# Minibinder variants against a Paenibacillus DUF3889 protein

The target was a DUF3889 domain-containing protein from Paenibacillus.

Target sequence: MLDRVMMAVLLLLSLEPSDGTDTGVMERYQNQVLESGAHSIVDAVNACQEHFGAGQIPLPIELPPVEFTHQYGRCLDTGSVEPHLDIQYIHSLKPENEYRLEVYPAGSGPKRAYLSFREVPLDEDTRGRYYQGPVQSLQLLTYTKGNWQFLLSSSYRPDSKVQEKHLTSIARSHIRYVKRTDPAYAQWGAVAIRETGKKYGADVVDYLYMGRRRLSRDLAEEKFKLWLRKENREFGVYVTVRYHPITRQLVSIDYEEA

Starting binder sequence: MSLKERLKEELQILLEEAKLIVKEQREKGASKEEIKEIVKDFLYRFLQIPQKYPVIVEISDGGVEVDRKGLGLNDEDVEFIENIFNEIVKLAKE

The predicted pose of the binder on its target:
């Protein structure tokens, strides 16, 4: 609390960036978001997995078909809301380009029985629940996968490009293609983040999971693209983590600069 | 059609949704505690909506704090945002 007030005062006193470039505005916004407790998605996932102790969180791979400029994660455990993983995607210049993913341990999330959900089939055995607010303020799709309840949301307006079909597609692909063991990228993503940051002496500020490949009965790999920051320079690195799929032991990590 | 006018419109829409839902739930016999939980959900959403413009809004013991720099929010704009917060809180008090 006091840190954020002090930071705002220091920014006001330290002369504003003189040009109207989006770079200066976005840097100030990013600093404010980080001070509010937001982290990289990977850090938030790791924190929540440790906090809940309920295994790995299998994240969906698809995003809505709109552009985002920033993504943030938080592991929230406040008295105001049920404890959960919160991931937000935004566009700094297009507020309609917004998407939020919340993940709760199954059975512990908000029930929201007061909302008039409609059932949506996701596969033969799984139904989601979709809600669209009566005054076009929110759309929400919730469903359970494994030990986790997922809540996908976006603002709903007449001109919104994110629609029910996009949220449904994300959930369907999540259930069909992200197996219970596929969130191994969260485990190996933590390894990739830690070892890459150490190797380059840099902060890992974002990542993209690029897939899993079984090379043999005894060898599998997970591939990531990481964005690193060092001395105000950002650059990308492709990171391939190889492991034994049965023993889950690390075999090697390979790097390819982008 | 400015970004700050879009933010204020979206917050007004949130308040109208909260009013509608709280009214419906009271008519169905919801308890005071159930209404308080609904209002907490709407206050959580109240904090989320500004983040995409992006504007940081916090709730403290002294009220609502708004970082104005991203959108050029004047005192009237901040008062509008604070009023939305207060109106949502009022729903739990009756």
């Amino acid at each position: 609390m006091l840190d954020r007030v002090m930071m705002a005062v220091l920014l006001l006193l330290s002369l504003e960036p003189s040009d109207g470039t989006d770079t200066g505005v976005m840097e100030r916004y990013q600093n404010q978001v980080l001070e509010s407790g937001a982290h990289s998605i990977v850090d938030a996932v790791n924190a929540c997995q440790e906090h809940f102790g309920a295994g790995q969180i299998p994240l969906p791979i698809e995003l809505p078909p709109v552009e985002f400029t920033h993504q943030y994660g938080r592991c929230l455990d406040t008295g105001s809301v049920e404890p959960h993983l919160d991931i937000q995607y935004i566009h700094s210049l297009k507020p309609e380009n917004e998407y939020r993913l919340e993940v709760y341990p199954a059975g512990s999330g908000p029930k929201r029985a007061y909302l008039s959900f409609r059932e949506v089939p996701l596969d033969e055995d799984t139904r989601g629940r979709y809600y669209q607010g009566p005054v076009q303020s929110l759309q929400l799709l919730t469903y359970t996968k494994g030990n986790w309840q997922f809540l996908l949301s976006s603002s709903y307006r007449p001109d919104s490009k994110v629609q029910e079909k996009h949220l449904t597609s994300i959930a369907r692909s999540h259930i069909r293609y992200v197996k219970r063991t596929d969130p191994a990228y969260a485990q190996w993503g933590a390894v990739a983040i830690r070892e890459t940051g150490k190797k380059y002496g840099a902060d890992v500020v974002d990542y993209l999971y690029m897939g899993r490949r079984r090379l043999s009965r005894d060898l599998a790999e997970e591939k990531f693209k990481l964005w690193l920051r060092k001395e105000n320079r950002e650059f990308g690195v492709y990171v391939t983590v190889r492991y034994h799929p049965i023993t889950r032991q690390l075999v090697s990590i390979d790097y390819e600069e982008a | 059609m400015s970004l700050k006018e879009r933010l204020k419109e979206e917050l007004q829409i949130l308040l109208e949704e909260a009013k509608l839902i709280v009214k419906e739930q009271r008519e169905k016999g919801a308890s005071k505690e159930e209404i308080k939980e609904i209002v907490k959900d709407f206050l959580y959403r109240f904090l989320q909506i500004p983040q995409k413009y992006p504007v940081i809004v916090e709730i403290s013991d002294g009220g609502v704090e708004v970082d104005r720099k991203g959108l050029g929010l004047n005192d009237e704009d901040v008062e509008f945002i604070e009023n939305i917060f207060n109106e949502i809180v009022k729903l739990a008090k009756e």

All structures and outcomes here were computed rather than measured, and real binding may differ.

## The helices facing target Tyr114 and Pro95

With D41N made, the binder was predicted to bind far worse than the starting design. Binder Asp41, in helix 2, had formed a salt bridge with target Arg112 and both hydrogen-bonded to and rested against target Tyr114. The variant could not be placed reliably on the target. Asparagine is about the size of aspartate but neutral, so the lost charge was the likely cause.

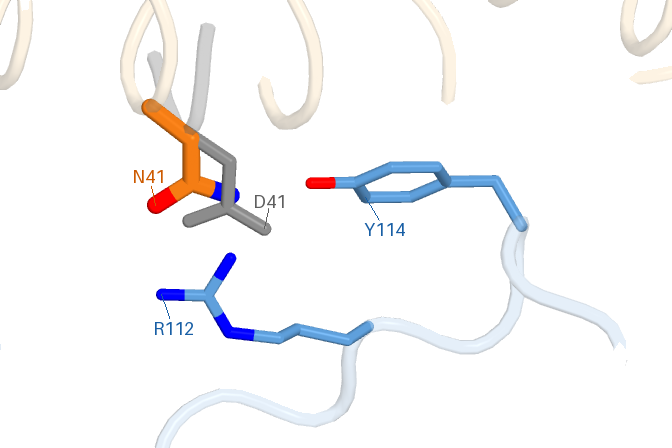
D41N, with the old side chain in gray, the new one in orange, and target Arg112 and Tyr114 in blue. The close-ups each come from a single predicted structure, whose polar contacts are dashed; the text counts only contacts that most of the models share.

Versus the starting design, I13M+I38V+D41E+Y53R bound far worse in the prediction. Binder Ile13 had lain against target Val135 and Ser137, Ile38 against target Tyr114, and Tyr53 against target Pro95. No dependable binding pose emerged. Glutamate kept the charge at position 41, though its extra length may have suited the site poorly; the four changes could not be judged separately.

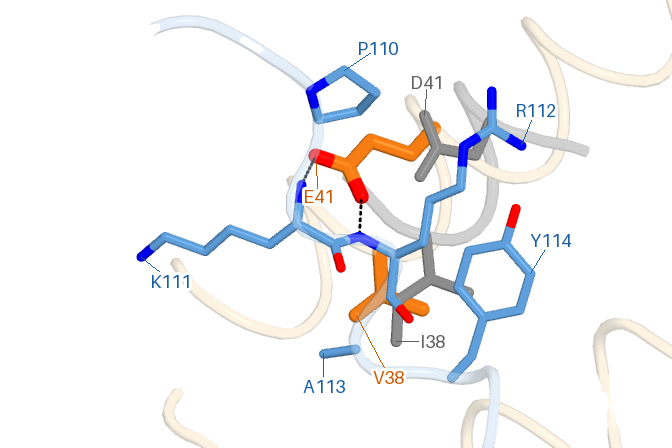
D41E and I38V, with target residues Pro110 through Tyr114.

For L3F+R6L+E9P+I38H, predicted affinity was much weaker than at the start. In helix 1, binder Leu3 and Arg6 had touched target Pro95, while Arg6 and Glu9 had made salt bridges with target Glu96 and Arg157, respectively. The variant's placement was uncertain. Removing both charges, putting proline in a helix and setting a more polar residue beside target Tyr114 were all plausible costs.

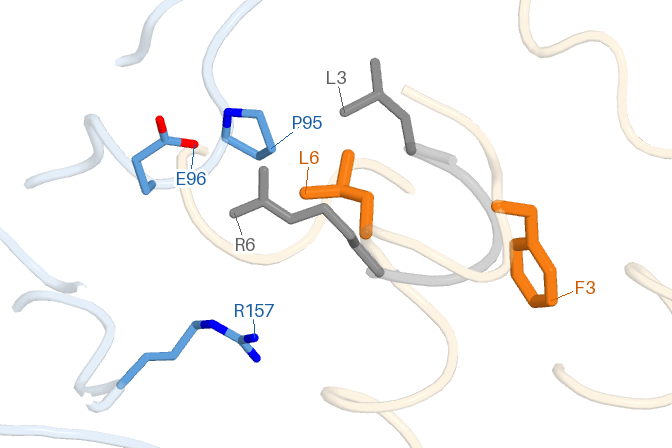
R6L and L3F, with the variant laid onto the earlier pose beside target Pro95, Glu96 and Arg157.

Following R6N+L14E+E16D+Q25A, the binder was expected to bind far less tightly than the starting design. No trustworthy pose was found. Asparagine could not reproduce the salt bridge from binder Arg6 to target Glu96, and alanine removed most of the Gln25 side chain that had met target Tyr114. Binder Leu14 had no lasting target contact, so a charge there may instead have disturbed the fold.

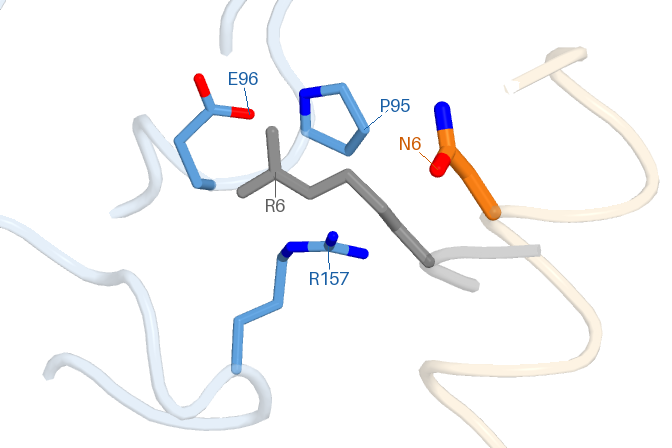
R6N, with target Pro95, Glu96 and Arg157.

Under D41K, computed affinity moved sharply downward, and the starting design remained the best so far. Again the complex was too uncertain to read. Lysine would put a positive charge beside target Arg112. Taken with the asparagine and glutamate variants, this suggested that binder position 41 needed a negative charge, possibly on a short side chain.

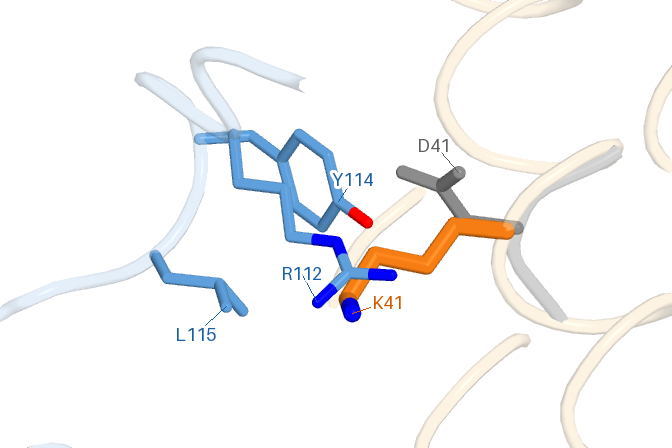
D41K, with the variant laid onto the earlier pose beside target Arg112, Tyr114 and Leu115.

## The loop after helix 2 and the helical face

With P54G made, the binder was predicted to bind better, and this variant became the best design so far. Binder Pro54, just after helix 2, had leaned on target Tyr29, whereas glycine held no persistent contact. The pose shifted: binder Leu14 and Glu17 reached target Gln136, and Ile21 reached target Val135. Binder Glu9, Glu10 and Ile13 lost contacts with target Arg157, Ser155 and Val135, respectively. A smaller, more flexible residue may have let the helices settle more favorably.

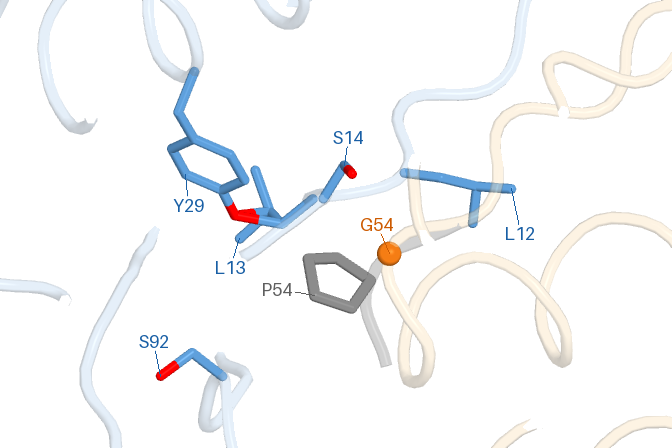
P54G, with target residues including Tyr29 and Ser92.

Versus the best design so far, now carrying Gly54, I21V was modelled to bind worse. In helix 1, binder Ile21 had spanned target Tyr114 and Val135, but valine reached only Tyr114. The pose moved, and binder Tyr44 also left target Leu76. Isoleucine's extra carbon apparently helped bridge two nonpolar surfaces.

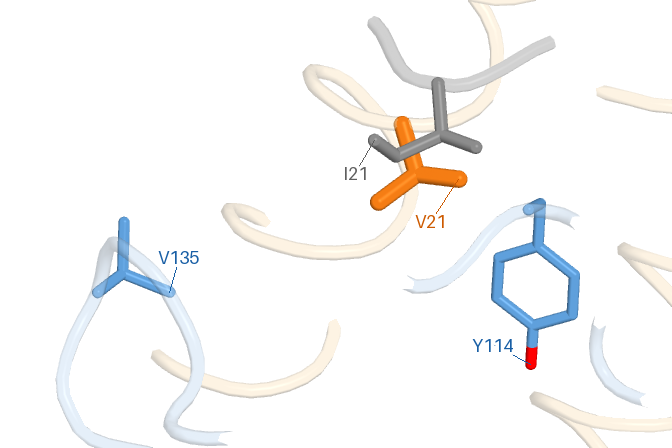
I21V, with target Tyr114 and Val135.

Y44I+V55W+V57H+I59W left predicted affinity about as it was and was not kept. Binder Tyr44 had nestled among target Leu76, Val81, His84 and Glu102, hydrogen-bonding to His84. The variant took a different pose, with Ile44 on target Tyr29 and Trp59 on target Ala38 and Tyr72. New contacts may have offset those lost, so this did not show that tyrosine was dispensable in the earlier pose.

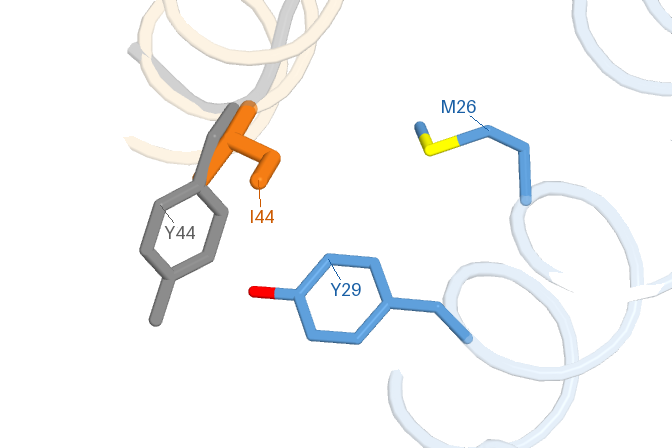
Y44I, with the old binder laid onto the new pose beside target Met26 and Tyr29.

Following Y53I, the binder was expected to bind far less tightly than the best design so far. Both side chains, at the end of helix 2, touched target Pro95. However, the binder shifted, parting its Lys52 from target Pro95 and its Asp67 from target Gln32, although its Phe42 gained target Tyr114. Aromatic rings stack well on proline, and branched isoleucine was probably a poor substitute.

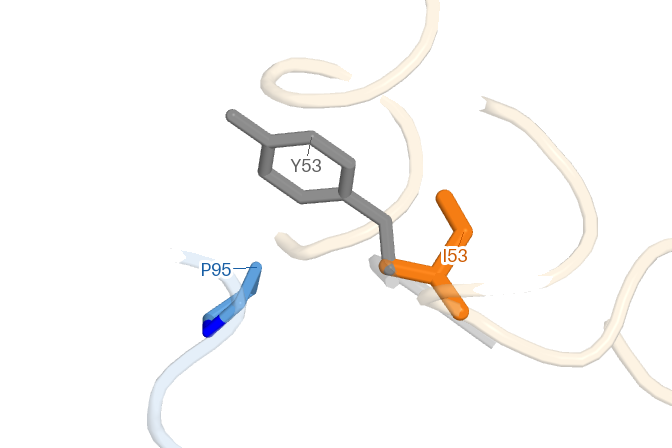
Y53I, with target Pro95.

## Around target Gln32, Arg100 and Arg157

Under D67S, computed affinity hardly moved, and Asp67 was retained. This binder loop residue had hydrogen-bonded to target Gln32, while serine made no consistent contact. The bond seemed to contribute little, as is common for polar contacts that compete with water.

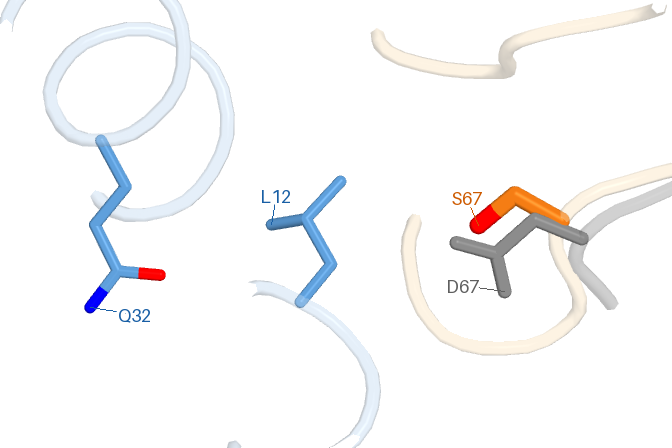
D67S, with target Leu12 and Gln32.

With Q51Y made, the binder was predicted to bind worse than the best design so far. Binder Gln51, in helix 2, had touched target Gln88 and hydrogen-bonded to target Arg100. Tyrosine instead engaged target Arg74 and made a backbone hydrogen bond with target Tyr29, while binder Lys52 lost its bond to target Ser155. The bulkier ring's contacts apparently did not repay those surrendered.

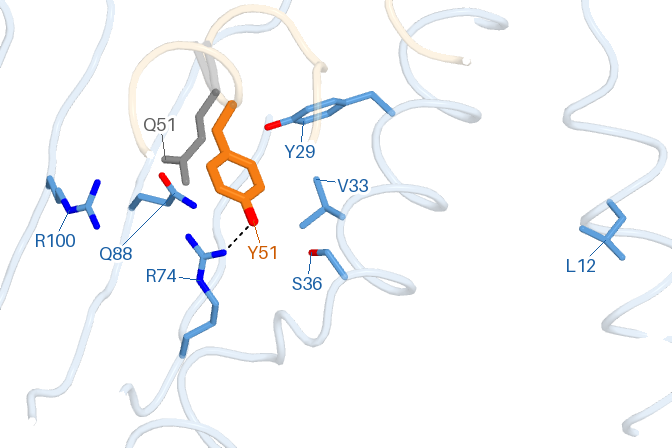
Q51Y, with target residues including Tyr29, Arg74, Gln88 and Arg100.

Versus the best design so far, E10D+L20I+Y53F+I56N bound better in the prediction, and all four changes were carried forward. Binder Asp10 formed a salt bridge with target Arg157 and Ile20 met target Pro134, both from previously unengaged positions. Binder Phe53 kept a ring on target Pro95. Where binder Ile56 had only grazed target Gln32, asparagine hydrogen-bonded to its backbone and side chain and touched target Ser36.

As the pose adjusted, binder Glu9 regained target Arg157 and binder Arg6 traded target Glu96 for Asp159, while the contacts with target Gln136 disappeared. Better polar pairing was a plausible explanation, but no single change could take the credit.

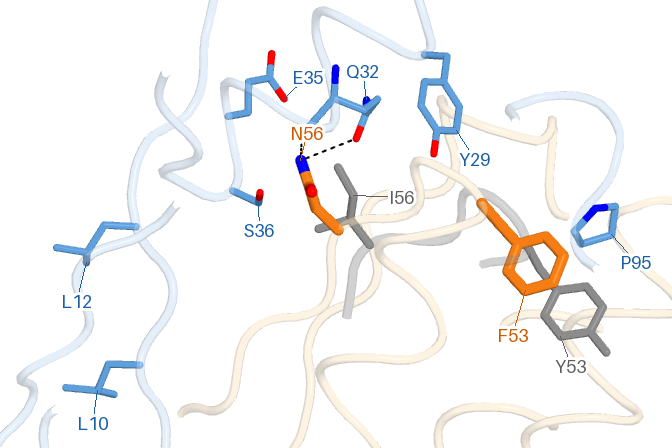
I56N and Y53F, with target residues including Gln32, Ser36 and Pro95.

For E33D+L47F+F53M+G63Y, predicted affinity was much weaker than that of the new best design so far. Binder positions 33, 47 and 63 had no stable target contact before or after, and Met53 still touched target Pro95 in a shifted pose. The contacts did not explain the drop. Losing the ring echoed Y53I, though the other changes might have strained the fold.

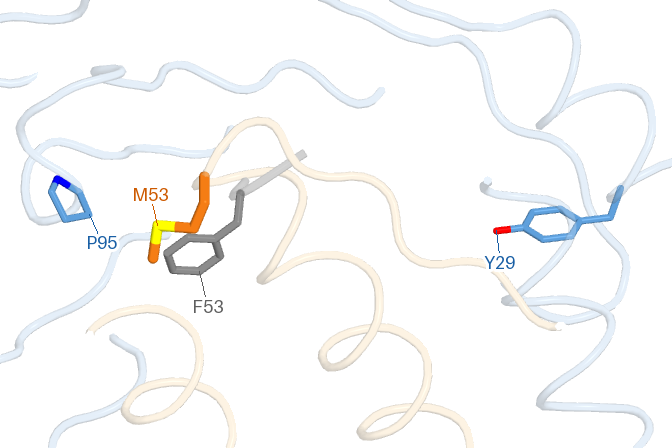
F53M, with target Tyr29 and Pro95.

Following I38F+L43G+G54N+G70N, the binder was expected to bind less tightly, and the changes were dropped. Binder Phe38 stayed on target Tyr114, and Asn54 lay against target Tyr29 and hydrogen-bonded to target Gln32, both of which glycine had merely brushed. Despite these added contacts, glycine at binder position 43 may have destabilized helix 2, or replacing the loop glycines may have restricted the backbone.

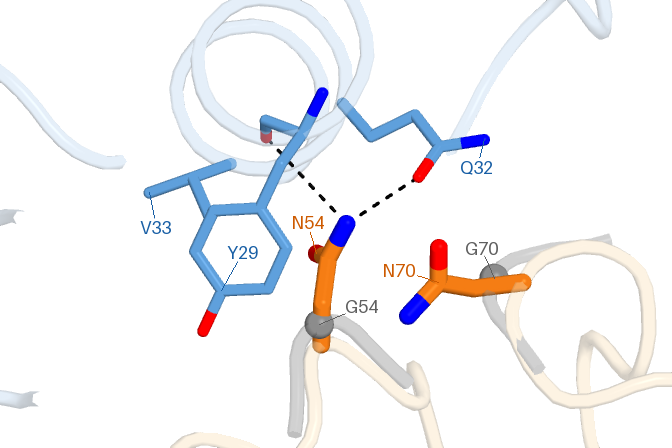
G54N and G70N, with target Tyr29, Gln32 and Val33.

Under R6Q+L43K+Q51E+N56I, computed affinity fell far below that of the best design so far. Binder Glu51 gained salt bridges with target Arg74 and Arg100, but Ile56 could not keep asparagine's hydrogen bonds to target Gln32. Binder Gln6 lacked the salt bridge to target Asp159, and binder positions 6, 9 and 13 all lost target Arg157 as the pose shifted. These losses may have outweighed the new charge pairs, though no change was isolated.

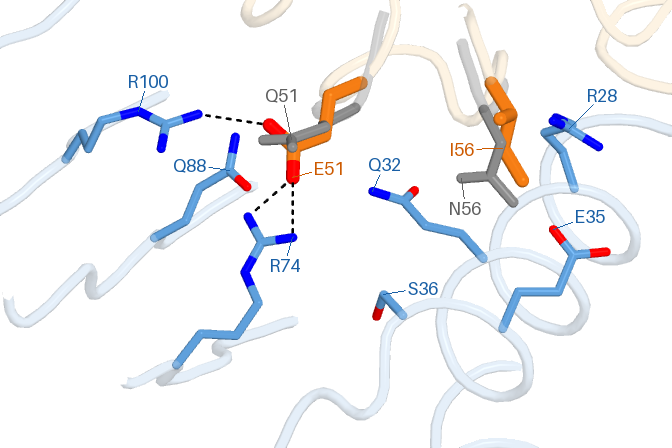
Q51E and N56I, with target residues including Gln32, Arg74 and Arg100.

## The whole interface

The best design overall carried E10D+L20I+Y53F+P54G+I56N and was predicted to bind far better than the start, with a confidently modelled interface.

Final binder sequence: MSLKERLKEDLQILLEEAKIIVKEQREKGASKEEIKEIVKDFLYRFLQIPQKFGVNVEISDGGVEVDRKGLGLNDEDVEFIENIFNEIVKLAKE

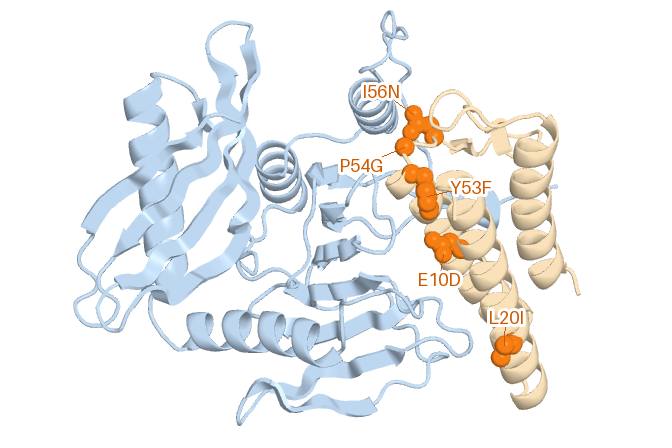
The final complex, with the target in pale blue, the binder in pale orange, and side chains that differ from the start as orange spheres.

The predictions favored aspartate at binder position 41, beside target Arg112 and Tyr114, and an aromatic ring at 53, against target Pro95. They also preferred isoleucine to valine at 21, glutamine to tyrosine at 51, and glycine to proline at 54. Each of these preferences had support from a single change.

On the weaker evidence of combined changes, they favored binder Arg6 near target Asp159, acidic residues at 9 and 10 around target Arg157, nonpolar Ile20 on target Pro134, and hydrogen-bonding Asn56 at target Gln32. The main things to avoid were neutralizing or reversing the charge at binder position 41, removing the ring at 53, and giving up established contacts merely to add new ones.